# Questions about a nanobody on the fluoride ion transporter CrcB

Lys59 is the most distinctive residue of this site: a positive charge on a target surface that is otherwise largely greasy. Around it lie helix residues such as Leu51, Ala55, Met145 and Leu148, and a loop with two prolines, Pro65 and Pro66. The target is the fluoride ion transporter CrcB from Triparma, a membrane protein of a family that moves fluoride out of cells. The binder is a nanobody, which meets the target mainly through its three CDR loops.

Everything here is computed, not measured: the structures are models, and each verdict on binding is a calculated estimate of how good the interface looks. Whether any of these designs really binds is unknown.

Target: MIPTALDIAALTVGASFGATTRHVISQHATKSQAFGALHIAKINIIGSLLLGTLAGVNKGATMLPPPAVVPSAVPKFSLIQSLPNPRLTLLLGVGFCGSLTTFSTFSLDMIKLLEAAEYTTCLRYFALNNVGGAAAAGIGYFGAMKLLKRYGAAIASKKV

Starting nanobody: QVQLVETGGGLVQAGGSLRLSCAASGNISDIGTAGWYRQAPGKQRELVAAIFGFDGTNYADSVQGRFTISRDNAKNAVYLQMNSLTPEDTAVYFCNALVLPDDDYFYPEPYWGQGTQVTVSS

Predicted complex (target, then binder):
Amino acid sequence: MIPTALDIAALTVGASFGATTRHVISQHATKSQAFGALHIAKINIIGSLLLGTLAGVNKGATMLPPPAVVPSAVPKFSLIQSLPNPRLTLLLGVGFCGSLTTFSTFSLDMIKLLEAAEYTTCLRYFALNNVGGAAAAGIGYFGAMKLLKRYGAAIASKKV
Amino acid sequence: QVQLVETGGGLVQAGGSLRLSCAASGNISDIGTAGWYRQAPGKQRELVAAIFGFDGTNYADSVQGRFTISRDNAKNAVYLQMNSLTPEDTAVYFCNALVLPDDDYFYPEPYWGQGTQVTVSS
């Protein structure tokens, strides 16, 4: 399926902000003493958390009580229930999170650490990016679903 | 392309039982909240039973205790067991479900089946 012009625009906007945010963070990290070398791991963990949360929000929205059961007086929050449209998923997910995180920079950093004979740091960096990223995605995904489950229970119990 | 297919309708004597099935097919990752609706001639479509993606069910007062909604996540299917049927249960029964397509959008979409006729004779 060929993406529409609006899909391309959403991806482009998201990617521009994601890449720019990573660059700005990297500039500030070069001034930091204690944690500058690990900033890509932080970026990858944060991006994984955001994408996990996005997926969990949309999955959780499919699990909520249907409109016929929910009293009409109850406000419906698009961001809590789901994104307002699928293009925001592209903007925030593939676009922003996809450009914020980076595998190529992480890979290059590992080569630089090996060249410097920093083997222990390289191992820690590998584990932080991969285990930390997966854990963050899980926390975001299941955390969002848990919150939406609580929200769904609350709206199902309200009277008209 | 996602499609909901209802089966199990037909003609039954009053006091009898039927089991409706609603199966999703196509490129999907999951079925979420689903429900059964019915529409008798000259009446508005009404919710009969709903099963939430999280724990929970809801039944119309007219079917409470006689109908049971259930799901089989492995088959992406939702069922309505209808017991102690009466002629007032005669209607076209529609399945409705929120489906999460397996694509980059991760966006929930509502789908309706085409409906299955249930006729309860006296």

Residues are numbered straight along each chain. The template is the best design so far, and each variant is compared with it.

## The aromatic face of CDR2

Q: Does combining Gly32Asn in CDR1, Phe52Tyr in CDR2 and Leu98Phe in CDR3 hurt the binder's predicted binding?

A: Yes, the variant is predicted to bind less well, so the template stays as it was. In the template, binder Phe52 lies against target Pro65, Pro66 and Val69, Leu98 covers Thr62, and Gly32 only grazes Thr62 and Met63. In the variant the model cannot place any of the three new side chains with confidence. One possible reason is that Tyr52 brings a polar hydroxyl to a greasy patch, but the three edits come together and their effects cannot be separated.

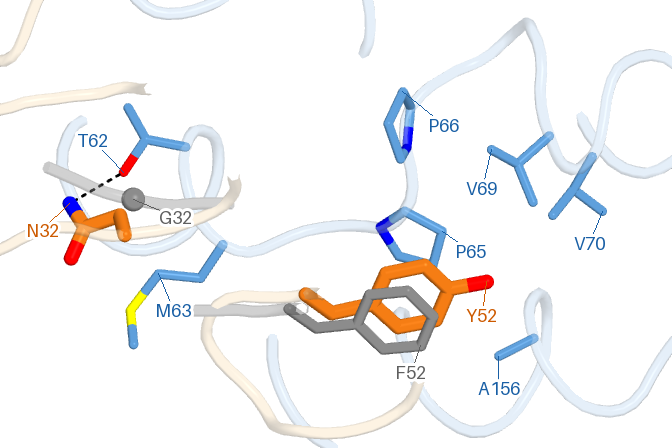
Binder edits Phe52Tyr and Gly32Asn near target Thr62, Met63, Pro65, Pro66 and Val69, with old side chains in gray, new ones in orange and target residues in blue. In every panel, a dashed line is a polar contact in that particular model; the discussion ignores those that don't recur across predictions.

Q: If Phe52Thr, Leu100Tyr and Tyr105Ile went into the binder, would the modelled complex be more or less stable?

A: Less stable, by prediction, and none of the three is kept. Phe52 again starts on the two prolines and Val69. In CDR3, Leu100 touches target Lys59 and Thr62, while Tyr105 hydrogen-bonds to Asp7 and rests on Pro86 and Leu90. None of the replacements settles into a reliable position. Threonine is much smaller than phenylalanine and probably covers less of the greasy patch, though the other two edits may share the blame.

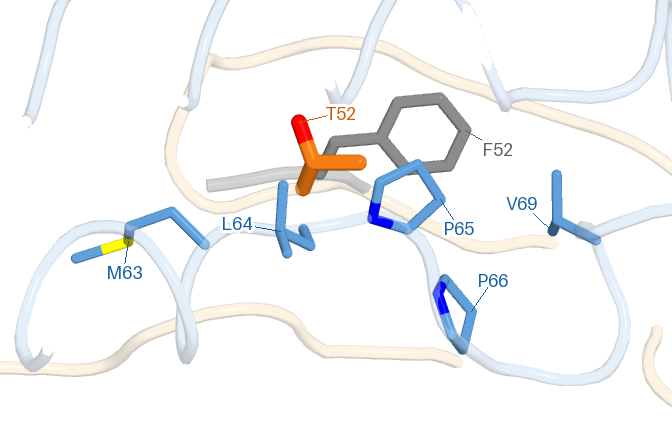
Binder edit Phe52Thr near target Met63, Leu64, Pro65, Pro66 and Val69.

## The tail of CDR3 and its neighbors

Q: Does pairing Asp55Gly in CDR2 with Pro108Gly in CDR3 improve predicted binding to the target?

A: Yes, the variant is predicted to bind better, and both edits carry forward into the template. Asp55 has only a glancing contact with target Lys149, and Gly55 has no lasting one. Pro108 sits on target Asn58, Thr62 and Ser82, whereas Gly108 just brushes Thr62. The gains appear next door: Tyr105 now makes a backbone hydrogen bond to target Asn58 and reaches Thr89 and Val94, giving up Asp7 and Pro86. Glycine's flexibility may let CDR3 settle differently, but which edit matters more is unknown.

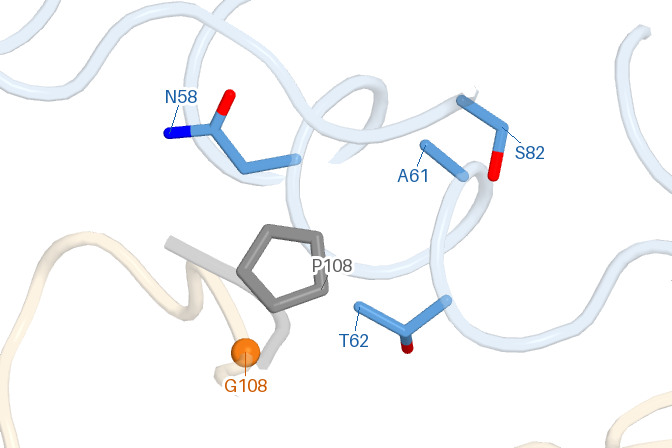
Binder edit Pro108Gly near target Asn58, Ala61, Thr62 and Ser82.

Q: Good or bad for predicted binding: Phe54Trp in CDR2 with Leu100Ser and Phe106Tyr in CDR3?

A: Bad, and by a wide margin in the prediction, so the template is unchanged. Phe54 is a major contact, lying against target Gly60, Met63, Leu64, Met145, Leu148 and Lys149. Leu100 touches Lys59 and Thr62, and Phe106 covers Ala55, Lys59 and Tyr141. The model is unsure where all three replacements go. Tryptophan is bulkier than phenylalanine and may not fit the same space, but the variant does not show which edit does the damage.

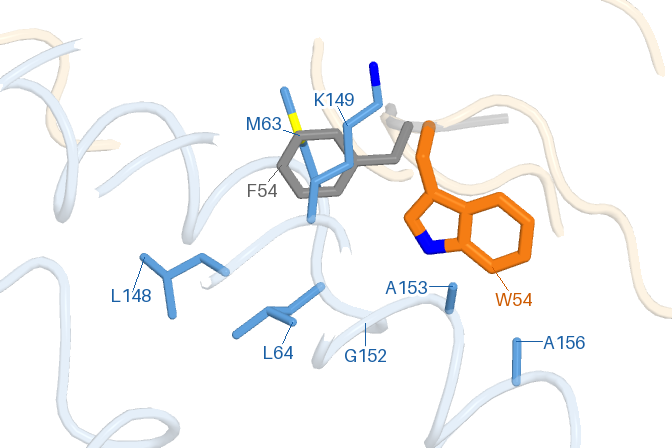
Binder edit Phe54Trp near target Met63, Leu64, Leu148, Lys149 and Gly152.

Q: Does Tyr107Pro in CDR3 hurt the binder's predicted binding?

A: No, it helps, according to the prediction, and Pro107 joins the template. Tyr107 rests only on target Pro86, while Pro107 touches Asn58, Pro84, Asn85 and Pro86. Nearby, Phe106 moves onto Pro86 and leaves Ala55, which Tyr105 now covers. Proline is compact and greasy, which plausibly suits a stretch of target that itself holds two prolines. Since this is a single edit, the predicted gain belongs to it.

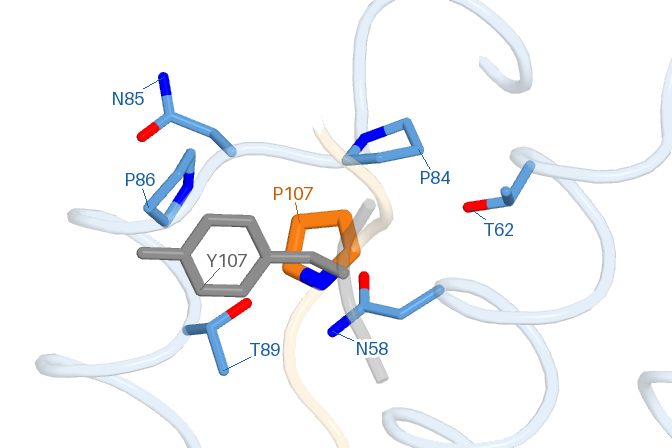
Binder edit Tyr107Pro near target Asn58, Pro84, Asn85 and Pro86.

## The groove under residue 105 and the corner at Met63

Q: If Tyr105Met went into the binder's CDR3, would the modelled complex be more or less stable?

A: About equally stable, as predicted, and the template keeps its tyrosine. Tyr105 lies on target Leu51, Ala55 and Thr89, and its side chain hydrogen-bonds to the backbone of Val94. Met105 loses that hydrogen bond and the touch on Ala55 but rests on Val94 directly. The backbone hydrogen bond to target Asn58 survives. Methionine is long and greasy, so it can probably replace much of what tyrosine covers.

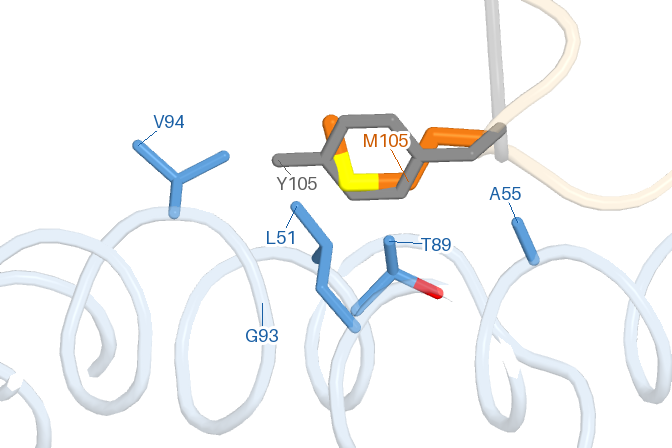
Binder edit Tyr105Met near target Leu51, Ala55, Thr89, Gly93 and Val94.

Q: Does Gly32Ser in CDR1 improve predicted binding to the target?

A: No, it makes predicted binding much worse, and the template keeps Gly32. The residue itself only skims target Thr62 and Met63, before and after. The changes are in its neighbors: Asp30 loses its salt bridge with target Lys59, Thr33 loses its backbone pairing with Thr62, and Leu100 leaves Lys59. The added side chain may disturb the shape of CDR1, since the direct contacts of residue 32 explain nothing.

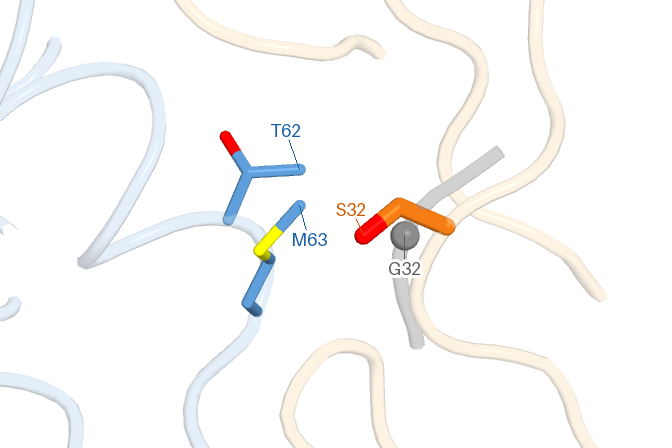
Binder edit Gly32Ser near target Thr62 and Met63.

Q: Good or bad for predicted binding: Phe54Ile in CDR2 with Leu98Ile and Tyr105Glu in CDR3?

A: Bad, with a large predicted loss, so nothing is kept. Ile54 holds on to target Met63 and Lys149 but loses Gly60, Leu64, Met145 and Leu148. Ile98 still covers Thr62, as Leu98 does. Glu105 keeps only the backbone hydrogen bond to target Asn58 and gives up its side chain's contacts with Leu51, Ala55 and Thr89. A negative charge is likely a poor match for that greasy groove, yet the smaller residue at 54 could matter just as much.

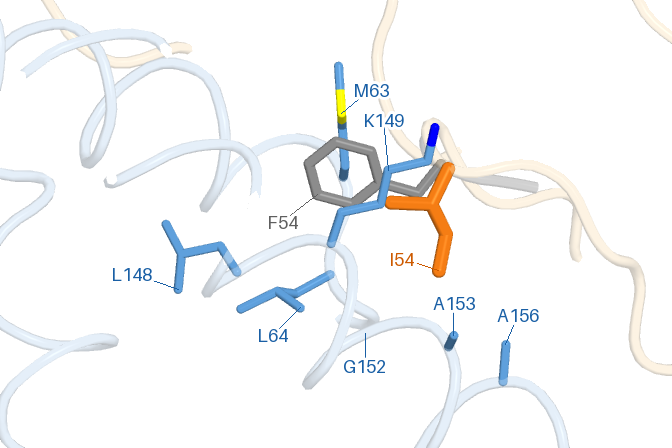
Binder edit Phe54Ile near target Met63, Leu64, Leu148, Lys149 and Gly152.

Q: Does Gly53Ala in CDR2 hurt the binder's predicted binding?

A: Yes, it hurts predicted binding badly, although it adds only a methyl group, and the template keeps Gly53. The glycine pairs with target Met63, backbone to backbone. Once it is alanine, the model no longer gives the residue a dependable position. There may be no room for even a small side chain here, but the contacts alone do not prove it.

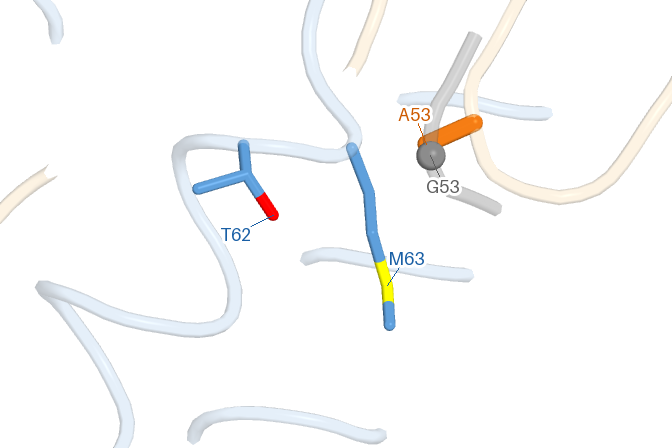
Binder edit Gly53Ala near target Thr62 and Met63.

Q: If Asp30Lys went into the binder's CDR1, would the modelled complex be more or less stable?

A: Less stable, in the prediction, and Asp30 stays. In the template this aspartate forms a salt bridge with target Lys59. Lys30 finds no lasting partner, and although Thr33 gains contact with Met63 and Leu64, that does not make up the difference. The likely reason is simple: two positive charges repel where opposite charges attract.

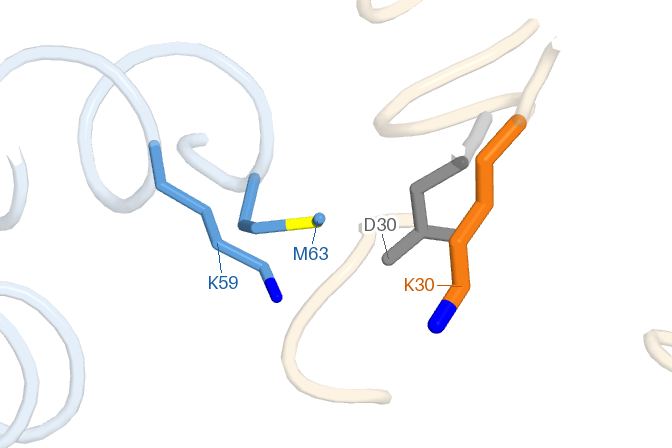
Binder edit Asp30Lys near target Lys59 and Met63.

## CDR3 along the helices, with CDR1 beside it

Q: Does the CDR3 trio Leu100Ile, Phe106Leu and Pro107Asn improve predicted binding to the target?

A: No, it makes predicted binding much worse, and the template is left alone. Phe106 lies on target Pro86, Thr89, Leu90 and Val94, while Leu106 keeps only Thr89 of these and adds Ala55. Asn107 holds just Pro86, where Pro107 also reaches Asn58, Pro84 and Asn85. Ile100 keeps Lys59 but loses Thr62. Less greasy coverage is a plausible cause, though the loss cannot be divided among the edits.

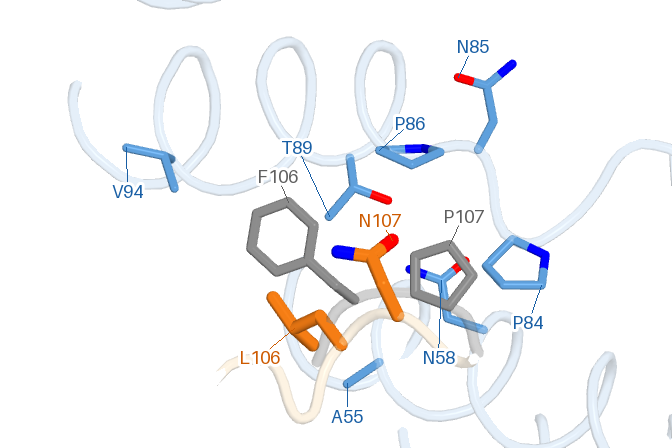
Binder edits Phe106Leu and Pro107Asn near target Ala55, Asn58, Pro84, Pro86, Thr89 and Val94.

Q: Good or bad for predicted binding: Thr33Tyr in CDR1 with Leu100Asp and Tyr105Met in CDR3?

A: Good, by prediction, and all three edits enter the template. Tyr33 keeps the backbone pairing with target Thr62 and spreads over Leu64, Pro65 and Pro66, where Thr33 reaches only Pro66 by packing. Asp100 has no lasting contact, so Leu100's hold on Lys59 and Thr62 is given up. Met105 covers Leu51, Ala55, Thr89, Gly93 and Val94. The salt bridge from Asp30 to Lys59 also goes. Tyr105Met alone is predicted to be neutral in this same template, so the gain probably needs one or both of the others. Tyr33's broad aromatic surface over the prolines is a reasonable candidate, not a proven one.

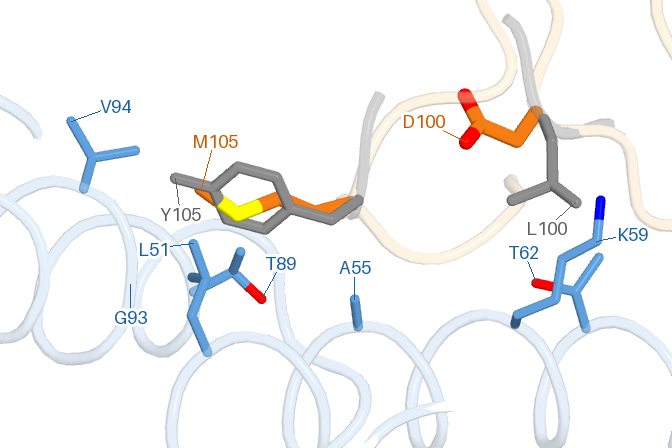
Binder edits Tyr105Met and Leu100Asp near target Leu51, Ala55, Lys59, Thr62, Thr89 and Val94.

## Around target Thr62 and Lys149

Q: Does joining Leu98Asn to Val99Asn in CDR3 hurt the binder's predicted binding?

A: Yes, it hurts predicted binding severely, and neither edit is kept. This is surprising from the contacts: Asn98 still touches target Thr62, and its side chain adds hydrogen bonds to the backbone of Thr62 and Leu64. Residue 99 hardly meets the target either way. Salt bridges to Lys59 shift from Asp103 to Asp100 and Asp104. Two greasy side chains become polar, which may cost more than the new hydrogen bonds return.

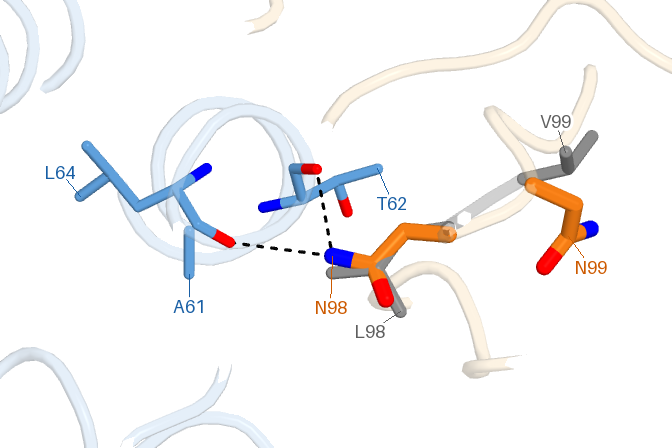
Binder edits Leu98Asn and Val99Asn near target Ala61, Thr62 and Leu64.

Q: If Gly32Ala, Phe52Arg and Phe54Arg went into the binder, would the modelled complex be more or less stable?

A: Far less stable, by prediction, so the template keeps Gly32 and both phenylalanines. Phe52 now rests on target Pro65, Gly152, Ile155 and Ala156, and Phe54 still covers its broad patch from Gly60 to Lys149. None of the three replacements gets a trustworthy position. Arginine is charged, so it probably suits these greasy surfaces poorly, and target Lys149 is positive too. How much Ala32 adds to the loss is unclear.

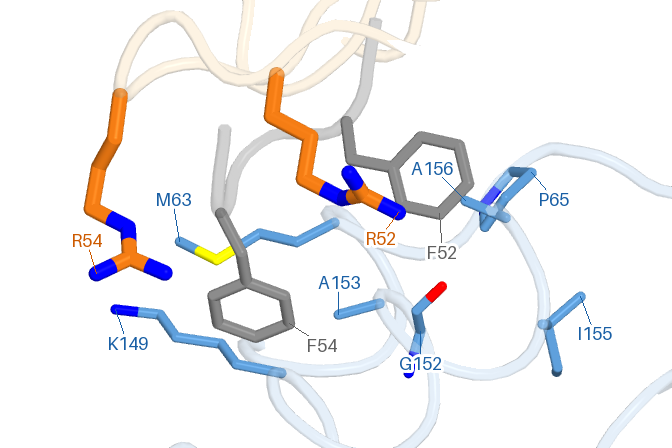
Binder edits Phe52Arg and Phe54Arg near target Met63, Pro65, Lys149, Gly152, Ile155 and Ala156.

Q: Does Leu98His in CDR3 improve predicted binding to the target?

A: No, it makes predicted binding much worse, and Leu98 stays. His98 still rests on target Thr62, so its own contact does not explain the drop. Elsewhere, Met105 loses Gly93 and Val94, and the salt bridge to Lys59 passes from Asp103 to Asp100. Histidine is more polar than leucine, which may make it a weaker fit here.

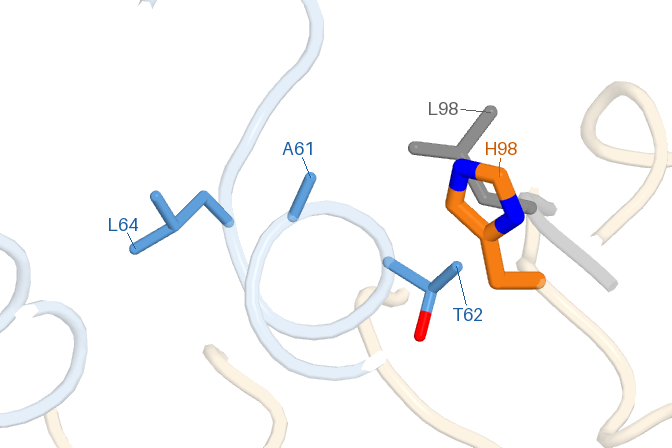
Binder edit Leu98His near target Ala61, Thr62 and Leu64.

## The final design and what this target wants

The best design overall carries Thr33Tyr, Asp55Gly, Leu100Asp, Tyr105Met, Tyr107Pro and Pro108Gly, and is predicted to bind far better than the starting nanobody.

Final nanobody: QVQLVETGGGLVQAGGSLRLSCAASGNISDIGYAGWYRQAPGKQRELVAAIFGFGGTNYADSVQGRFTISRDNAKNAVYLQMNSLTPEDTAVYFCNALVDPDDDMFPGEPYWGQGTQVTVSS

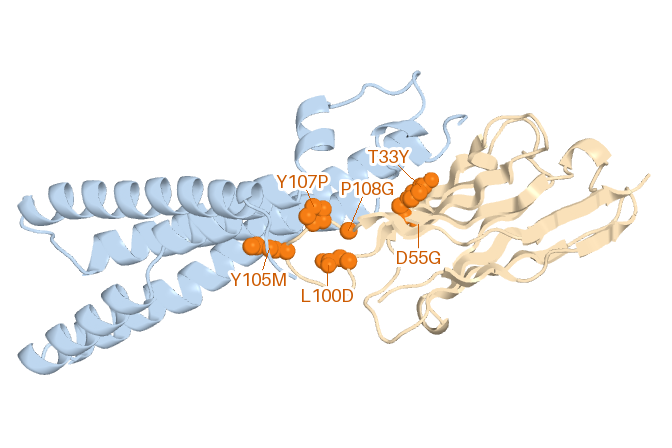
The whole final complex, with the target in pale blue, the binder in pale orange and the side chains that differ from the start as orange spheres.

Q: Which positions carry the interface, and what does each need?

A: The predictions favor large, greasy side chains in CDR2. Phe52 and Phe54 cover the prolines and the helices around Met145 to Ala156, and every replacement tried at either one comes with a predicted loss, though always alongside other edits. Between them, Gly53 is best left as glycine, a point tested alone.

In CDR1, Gly32 also looks worth keeping, and Tyr33 is a promising cover for Leu64, Pro65 and Pro66. In CDR3, Leu98 should stay leucine, and Pro107 is favored over tyrosine beside Pro84 and Pro86. Phe106 looks valuable, though it is never tested alone. Position 105 accepts tyrosine or methionine about equally, while a negative charge there looks risky. Position 100 need not touch the target at all.

Q: What about the charges, and what should be avoided?

A: Target Lys59 favors a negative partner. Asp30 fills that role at first and Asp103 does in the final model, so the partner can change, but a lysine at position 30 is predicted to hurt. At the far edge, binder Asp61 pairs with target Lys159 in the final model, and binder Asn58 hydrogen-bonds to the backbone of Ile155, Ala156 and Lys158. The predictions advise against polar or charged side chains on the greasy patches, and against judging an edit by its own contacts alone: Gly32Ser and Leu98His keep theirs and still score as large predicted losses.